# Shaping a nanobody against an AraC effector-binding domain

The target is an AraC effector-binding domain-containing protein, or possibly one domain of it. The site spans a helix, the loop that follows it, and nearby surface that includes a strand and short helix toward the C-terminus.

Target sequence: MIDTPTLVKTHRQPTAVIHLTIPRDQMQSVMGSAIHEVMGVVGAEGVVPQDALFAYHLRLEPGIFDFEVGVPVAELITPNGRVIPSHLPAAMVVRTVYHGHYDGLAEAWGQLDQWIADNGHEPVGDFWEVYQAGPETGDDTSKWRTELNRPIK

Starting nanobody: EVQLVESGGRLVRTGGSLRLSCAASGFTNDNYILGWFRQAPGKEREVVAAIRLATGIITHASFVKGRFTISRDNAKNTVYLQMNSLKPEDTAVYYCAAIDLGSGDNWFVRIYWGQGTQVTVSS

Predicted structure:
């Protein structure tokens, strides 16, 4: 289930990320190593994450994911291996928090997009998820929290 | 399971000093960053200073560098923020944070937040 959506004006946010363009079915096999690599660089260089891990999807395309996985940072980093400086966008976004297991994320996005349509807004092609609480909290998935951000025109 | 308890926030005059404390416990490994963030009314939460638990590497935000100093007492698992030359713009709620950088098969990064302690700097 999702909380009642709100409109939020975001500012351009520096990030430290790995950019991946992968077939959809490879997400599970590559995500862990990409996250580990980002966090290794962050830790080694004294970079302080400003917020939890995110995945920023640059576009919707059938059969593939094209996204940046990483953390927001206070200042742009120097590239280190696959870890590069990037940004989350300045945008008007419709924001909510999804409560539950990740298997429900597709439905949660559908509910958010329906709310956007019902309230007379038009979404842009990009979007991002912030993983505020997940498996590290334990097996009670009712405690898992994923922030959903959908830019609108 | 990570527990963070801040203390030391209070009203101080411009130019004064204040020391914040954070008792931190419940770490399952040493792959954490411990740090201080602040949030002023109507502003986003921002990093002030941090220390990496495993290495002792210290980072200060560029704006507060030179006035604020982070330190850690390893024996007490306590992190401190010494704030000197305080200005009215330093007025904020200060949060202790623990950033789990992940380990093993856990691919999620989580930030644990304290309850916050209010610092008010008056003229």
């Amino acid at each position: 289930m999702i909380d009642t959506p709100t409109l939020v004006k975001t500012h351009r946010q520096p990030t430290a990320v790995i950019h991946l363009t992968i077939p959809r079915d490879q997400m599970q096999s590559v995500m862990g190593s990409a996250i580990h690599e980002v966090m290794g660089v962050v830790g080694a260089e004294g970079v302080v994450p400003q917020d939890a891990l995110f995945a920023y999807h640059l576009r919707l395309e059938p059969g593939i994911f094209d996204f940046e996985v990483g953390v927001p940072v206070a200042e742009l980093i120097t590239p280190n291996g696959r870890v590069i400086p990037s940004h989350l966008p300045a945008a008007m976004v419709v924001r909510t928090v999804y409560h539950g297991h990740y298997d429900g994320l597709a439905e949660a996005w559908g509910q958010l997009d329906q709310w956007i349509a019902d309230n007379g807004h038009e979404p842009v092609g990009d979007f991002w998820e912030v993983y505020q609480a997940g498996p590290e909290t334990g097996d009670d998935t009712s405690k898992w929290r994923t922030e959903l951000n959908r830019p609108i025109k | 399971e990570v527990q963070l308890v801040e203390s030391g926030g209070r009203l101080v005059r411009t130019g004064g000093s204040l020391r914040l404390s954070c008792a931190a416990s419940g770490f399952t490994n040493d792959n954490y960053i411990l740090g201080w963030f602040r949030q002023a009314p109507g502003k986003e939460r921002e990093v002030v200073a941090a220390i990496r638990l495993a290495t002792g590497i210290i980072t200060h935000a560029s704006f507060v560098k030179g006035r604020f100093t982070i330190s850690r007492d390893n024996a007490k698992n306590t992190v401190y923020l010494q704030m000197n030359s305080l200005k009215p713009e330093d007025t904020a709620v200060y949060y202790c944070a623990a950033i789990d950088l992940g380990s093993g098969d856990n691919w999620f990064v989580r930030i644990y937040w304290g309850q916050g302690t209010q610092v008010t700097v008056s003229s």

All structures and binding effects described here come from computer prediction, not laboratory measurement.

At the start, the nanobody's framework and CDR2 loop cover target Gly43, Gly46, Val48 and Gln50, while its CDR3 loop reaches target Ile35, Met39 and Glu136. Each round makes one or more swaps in the parent sequence, meaning the best nanobody so far.

## The CDR3 aromatics and the edge of CDR2

Q: Could Trp107Ile with Phe108Met boost the nanobody's affinity for the target?

A: No, predicted binding stays level, and the parent sequence is kept. Ile107 retains target Ile35 but loses Met31, while Met108 trades target Tyr102 for Leu53. Nanobody Glu44 also gains target His11. The new contacts may offset the lost ones.

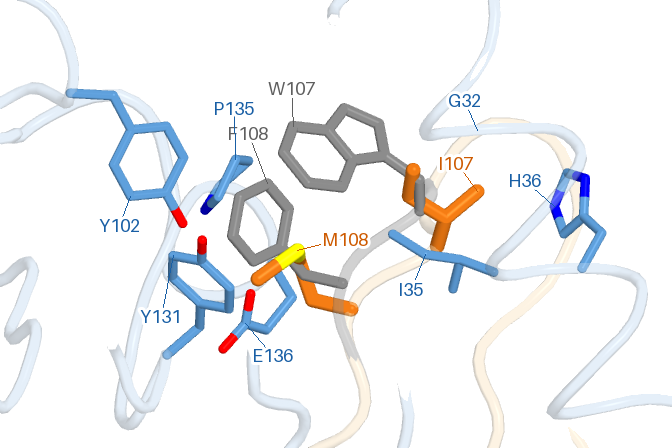
Trp107Ile and Phe108Met, with old side chains in gray, new ones in orange, and target residues including Ile35, Tyr131 and Pro135 in blue. Here and below, any dashes link polar atoms that lie close in one sampled model; the text goes by what most predictions agree on, which may be fewer bonds.

Q: If Ile57Arg were the only difference from the parent sequence, would binding remain the same?

A: Yes, it is predicted to stay about the same, so the swap is set aside. Ile57 only grazes target Ala44 and Gly46. Arginine hydrogen-bonds to the backbone of Ala44 and Glu45 and rests against Glu45 and Gly46, yet these extra contacts bring no clear benefit.

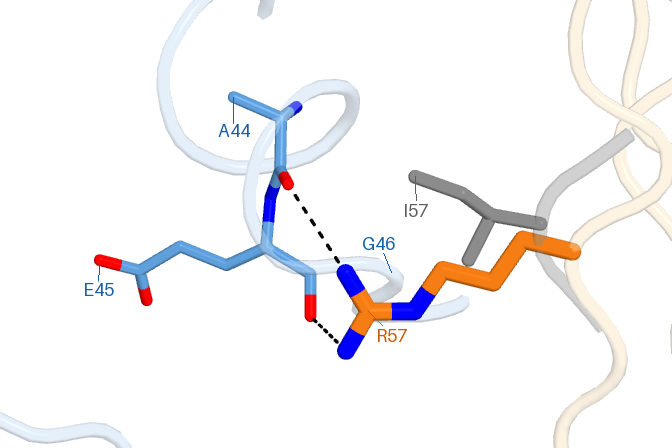
Ile57Arg beside target Ala44, Glu45 and Gly46.

## The far end of CDR3

Q: Is the Arg110Ile variant predicted to bind the target more strongly?

A: No, it is predicted to bind more weakly and is dropped. Arg110 lies against target Glu136, whereas the isoleucine variant has no reliable docked position. A branched, oily side chain may suit this polar patch poorly.

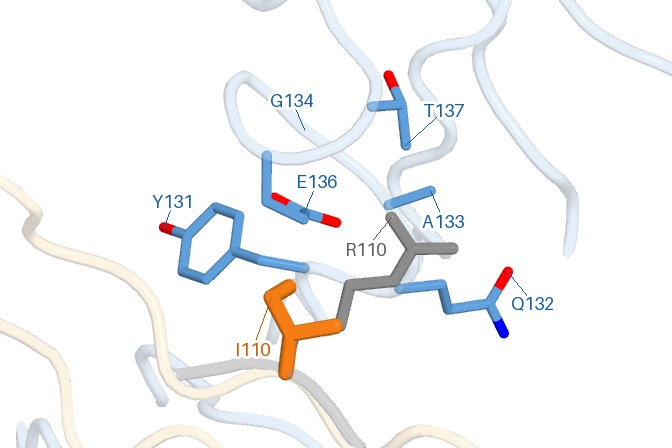
Arg110Ile near target Gln132, Glu136 and Thr137.

Q: Could Arg110Ser strengthen binding?

A: No, predicted binding falls, and Arg110 stays. The complex is again too uncertain to describe. Serine is polar, but may be too short to reach target Glu136.

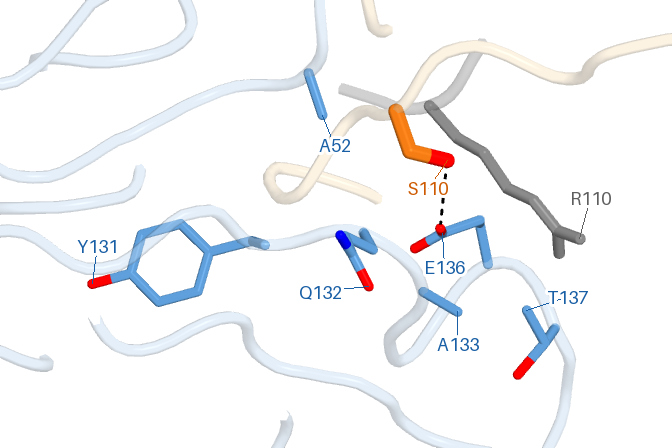
Arg110Ser near target Tyr131, Gln132 and Glu136.

Q: With Ile111Asn as the only change, would binding hold steady?

A: No, it is expected to decrease, so Ile111 stays. Isoleucine sits against target Asp51, and the asparagine variant cannot be placed with confidence. Nonpolar packing may matter here even beside a charged residue.

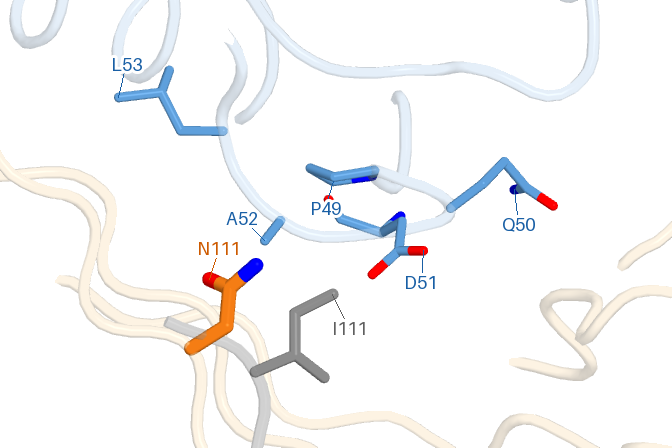
Ile111Asn beside target Gln50, Asp51 and Ala52.

## The target helix and the loop after it

Q: Is the Arg52Asn variant predicted to bind more tightly?

A: Yes, modelled binding improves, and this becomes the parent sequence. Both side chains hydrogen-bond to the backbone of target Gly43, though only arginine also packs against it. The shorter asparagine may make that bond at a lower cost in lost flexibility.

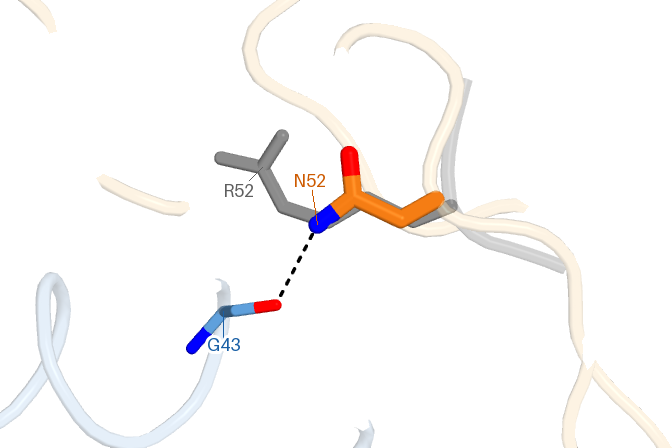
Arg52Asn next to target Gly43.

Q: Could Ala50Val raise affinity?

A: No, predicted affinity drops sharply, and the swap is discarded. Ala50 rests on target Val48, and the valine variant yields no dependable complex. There is probably little room for a branched side chain.

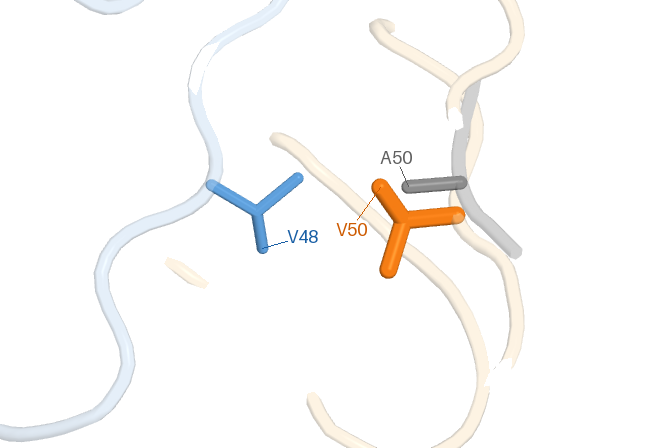
Ala50Val facing target Val48.

Q: If Leu101Arg were the only difference, would binding be unchanged?

A: No, it is predicted to decrease greatly, so Leu101 stays. Leucine only brushes target Met39 and Gly43, and the arginine variant's placement is uncertain. A charge may be unwelcome beside this largely nonpolar patch.

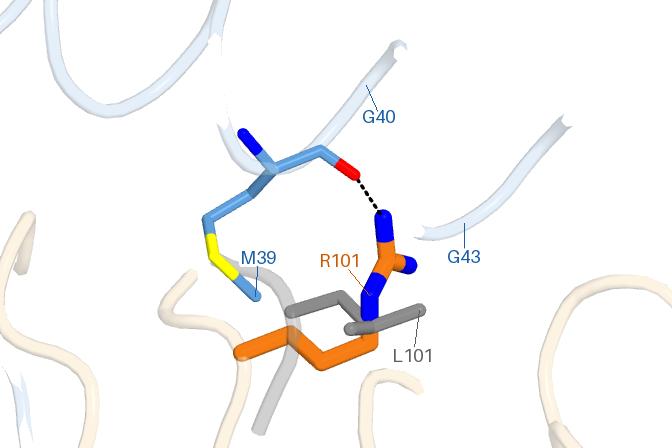
Leu101Arg near target Met39, Gly40 and Gly43.

Q: Is a variant with both Ala50Val and Leu101Trp predicted to bind more strongly?

A: No, computed binding is weaker, and neither swap is kept. Trp101 spreads over target Met39, Val42, Gly43 and Pro49, and Val50 still meets Val48. However, nanobody Asn52 loses its hydrogen bond, and nanobody Phe37 and Phe108 part from target Val48 and Pro135, respectively. The setback is smaller than with Ala50Val alone, so tryptophan may partly compensate.

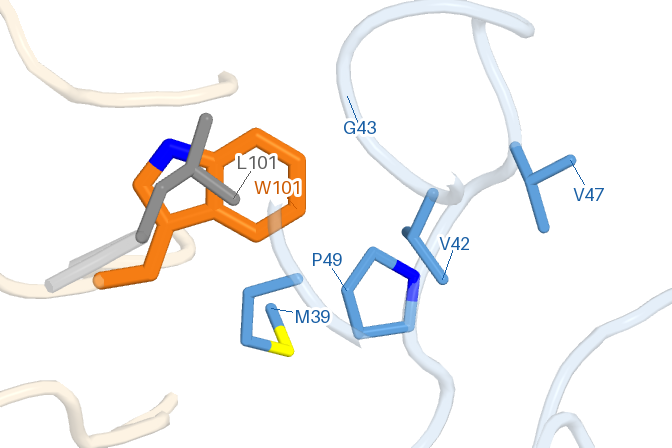
Leu101Trp among target Met39, Val42, Gly43 and Pro49.

## CDR2 and CDR3 across the site

Q: Could Ile57Arg together with Phe108Tyr boost binding?

A: Yes, predicted binding rises greatly, and both swaps enter the parent sequence. Arg57 again hydrogen-bonds to the backbone of target Ala44 and Glu45, while the ring at 108 shifts from target Tyr102 and Pro135 to Glu136. Nanobody Ser62 and Trp107 gain hydrogen bonds to target Glu75 and His36, respectively, although nanobody Asn52 loses its bond. Ile57Arg was neutral in an earlier parent sequence and Phe108Tyr is untested alone, so neither can take sole credit.

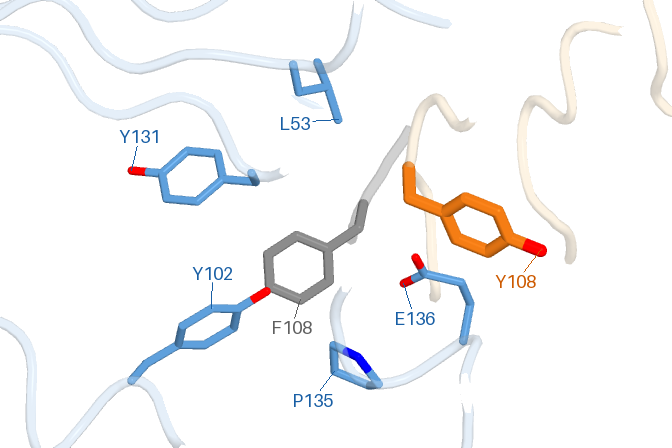
Phe108Tyr near target Tyr102, Pro135 and Glu136.

Q: Would binding stay the same with Asp100Leu alone?

A: No, a large decrease is predicted, and Asp100 stays. Neither side chain touches the target consistently, but nanobody Trp107 loses its hydrogen bond to target His36 and its contact with Met39. Aspartate may help hold CDR3 in shape.

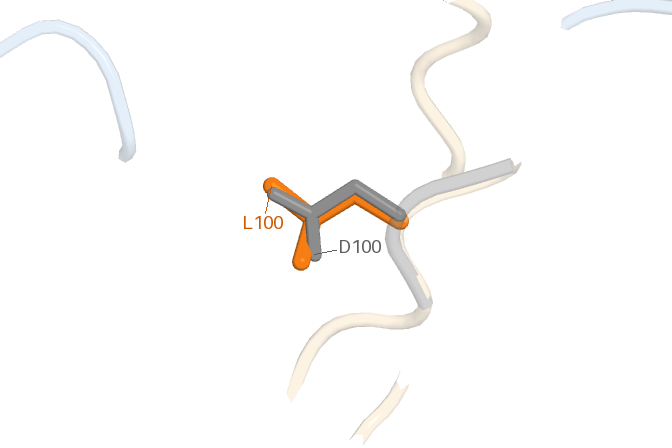
Asp100Leu, with no target residue close enough to be drawn.

Q: Is the Arg110Glu variant expected to bind more strongly?

A: No, predicted binding is comparable, and the swap is not adopted. In this parent sequence, Arg110 only skims target Gln132, Glu136 and Thr137, and glutamate makes no lasting contact. Positive charge seems dispensable here. The earlier losses with isoleucine and serine could reflect a preference for long polar side chains, or simply a different parent sequence.

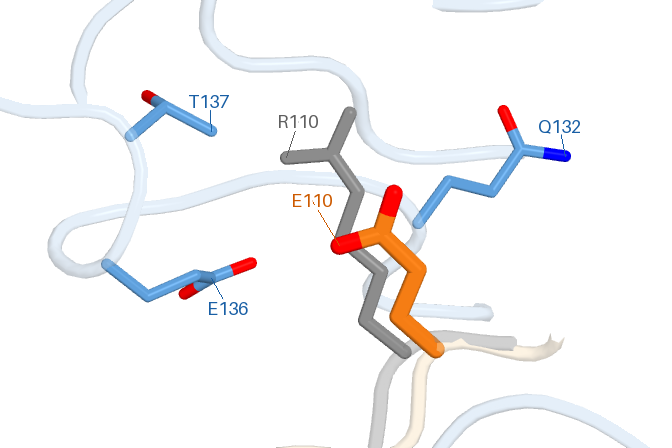
Arg110Glu near target Gln132, Glu136 and Thr137.

Q: Could Thr55Tyr improve affinity?

A: No, computed affinity stays level, so Thr55 remains. Tyrosine turns a glancing contact with target Gly43 into packing against Gly43 and Ala44. Contacts lost elsewhere, with target His11, Gln50 and Asp51, may cancel that gain.

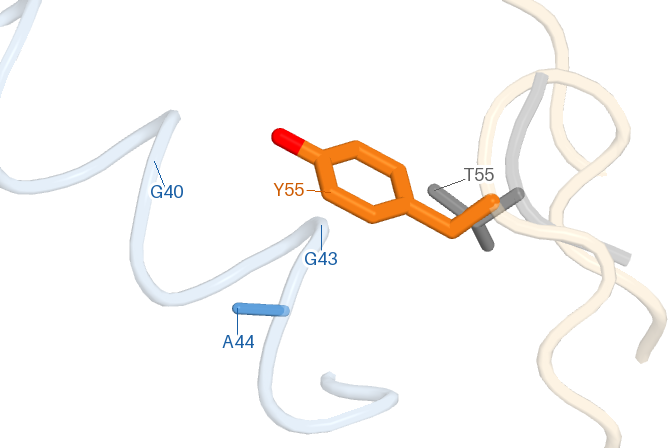
Thr55Tyr beside target Gly40, Gly43 and Ala44.

Q: If Tyr108Thr and Ile111Val were the only differences, would binding remain the same?

A: No, it is predicted to fall steeply, and both are dropped. Thr108 adds a hydrogen bond to target Glu136, which also gains a salt bridge to nanobody Arg110. But Val111 keeps target Asp51 while losing Gln50, and nanobody Trp107 separates from target His36. The new polar bonds apparently cannot make up for those losses, though neither swap can be singled out.

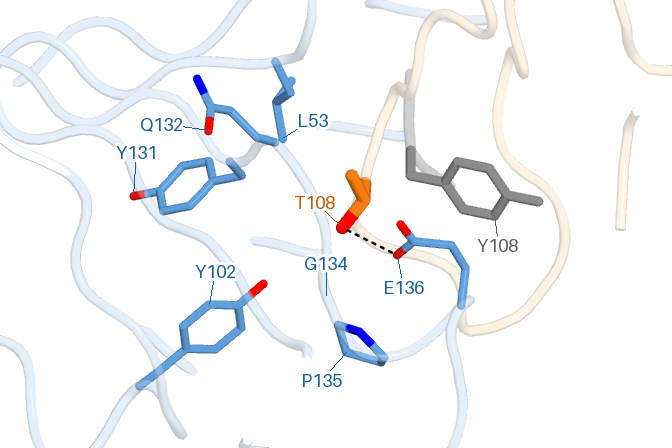
Tyr108Thr near target Tyr131, Pro135 and Glu136.

## Along the target helix and its surroundings

Q: Is the Arg57Tyr variant predicted to bind more strongly?

A: Yes, modelled binding is stronger, and this becomes the parent sequence. Tyrosine gives up arginine's backbone hydrogen bonds but still lies against target Glu45 and Gly46. A flat, rigid ring may cover this surface more efficiently than isoleucine or flexible arginine, though the contacts alone do not explain the gain.

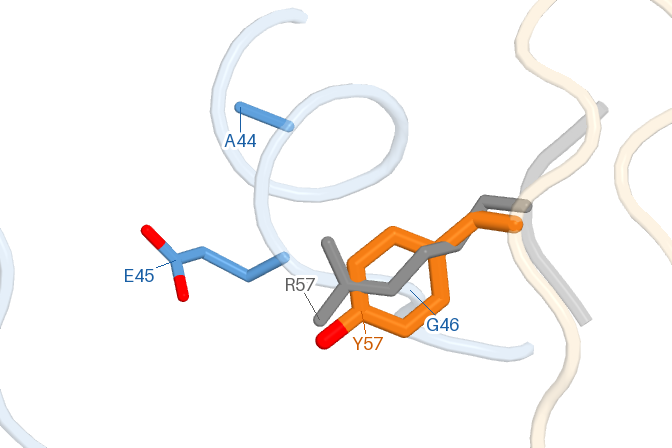
Arg57Tyr beside target Ala44, Glu45 and Gly46.

Q: Could Leu101Val tighten binding?

A: No, predicted binding weakens, and Leu101 is retained. Both side chains touch target Met39, and nanobody Ile99 and Ile111 even gain contacts with target Pro49 and Asp51, respectively. The contacts leave this loss unexplained, although leucine's longer reach may fit better.

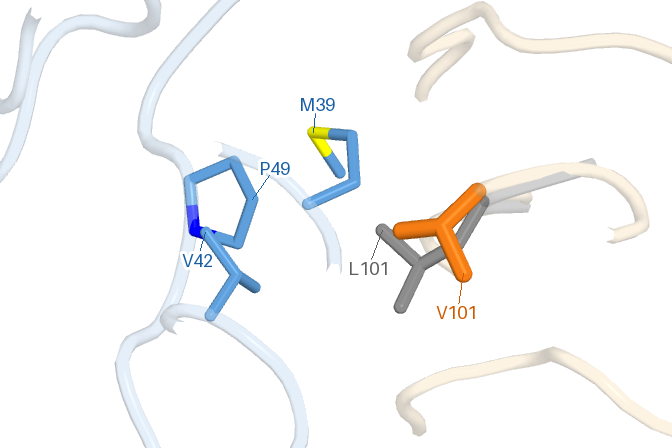
Leu101Val near target Met39, Val42 and Pro49.

Q: Would Ile33Val plus Arg110Lys leave binding unchanged?

A: No, the prediction is much weaker binding, so neither is kept. Val33 loses isoleucine's contact with target Val48. In this parent sequence, Arg110 forms a salt bridge with target Glu136 and a hydrogen bond to the backbone of Gln132, whereas lysine merely grazes Gln132. Either swap, or both, could be responsible.

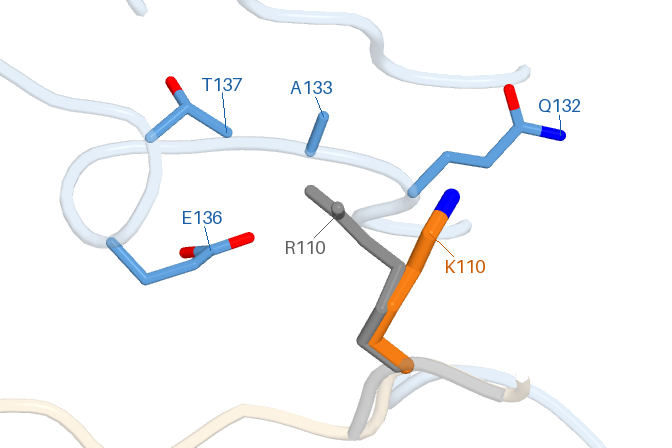
Arg110Lys near target Gln132, Ala133 and Glu136.

Q: Is the Trp107Pro variant predicted to bind more tightly?

A: No, it is predicted to bind far more weakly, and Trp107 stays. Tryptophan covers target Ile35, His36 and Met39 and hydrogen-bonds to His36, while proline keeps only Ile35. Nanobody Ser62 also loses its bonds to target Glu75. Since isoleucine was tolerated in an earlier pair of swaps, proline's backbone restriction may matter alongside the lost surface.

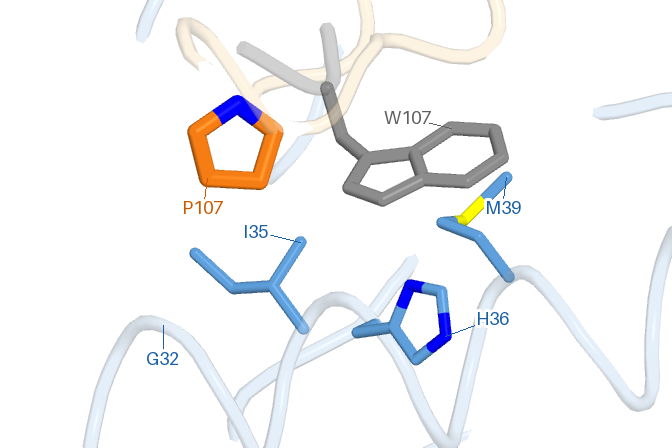
Trp107Pro beside target Ile35, His36 and Met39.

## The whole interface

The best design overall carries Arg52Asn, Ile57Tyr and Phe108Tyr. It is predicted to bind far better than the starting nanobody, with a confidently modelled interface.

Final nanobody: EVQLVESGGRLVRTGGSLRLSCAASGFTNDNYILGWFRQAPGKEREVVAAINLATGYITHASFVKGRFTISRDNAKNTVYLQMNSLKPEDTAVYYCAAIDLGSGDNWYVRIYWGQGTQVTVSS

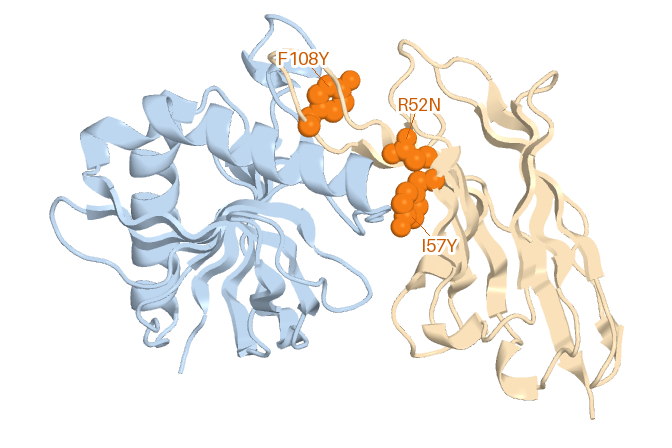
The final complex, with the target in pale blue, the nanobody in pale orange, and side chains that differ from the start as orange spheres.

Along the target helix, the predictions favor broad, mostly nonpolar coverage, with nanobody Trp107 across Ile35, His36 and Met39, and nanobody Leu101 and Val109 against Met39. Near the helix's end, they favor a compact polar asparagine at nanobody position 52 and a tyrosine at 57. Target Val48 is surrounded by nanobody Ile33, Val47, Thr59 and a small Ala50.

Polar contacts complete the modelled interface. Nanobody Thr59 bonds to the backbone of target Gly46, Ser62 to target Glu75, and Arg110 to target Gln132 and Glu136. Nanobody Tyr108, adopted as part of a pair, also rests on Glu136. The predictions further favor keeping the nanobody's nonpolar Ile111 and its Asp100, which may support CDR3 without steadily touching the target.

They disfavor valine at 50, leucine at 100, arginine or valine at 101, proline at 107, isoleucine or serine at 110, and asparagine at 111. Extra contacts alone do not reliably improve predicted binding, so each swap is best judged by what happens across the whole interface.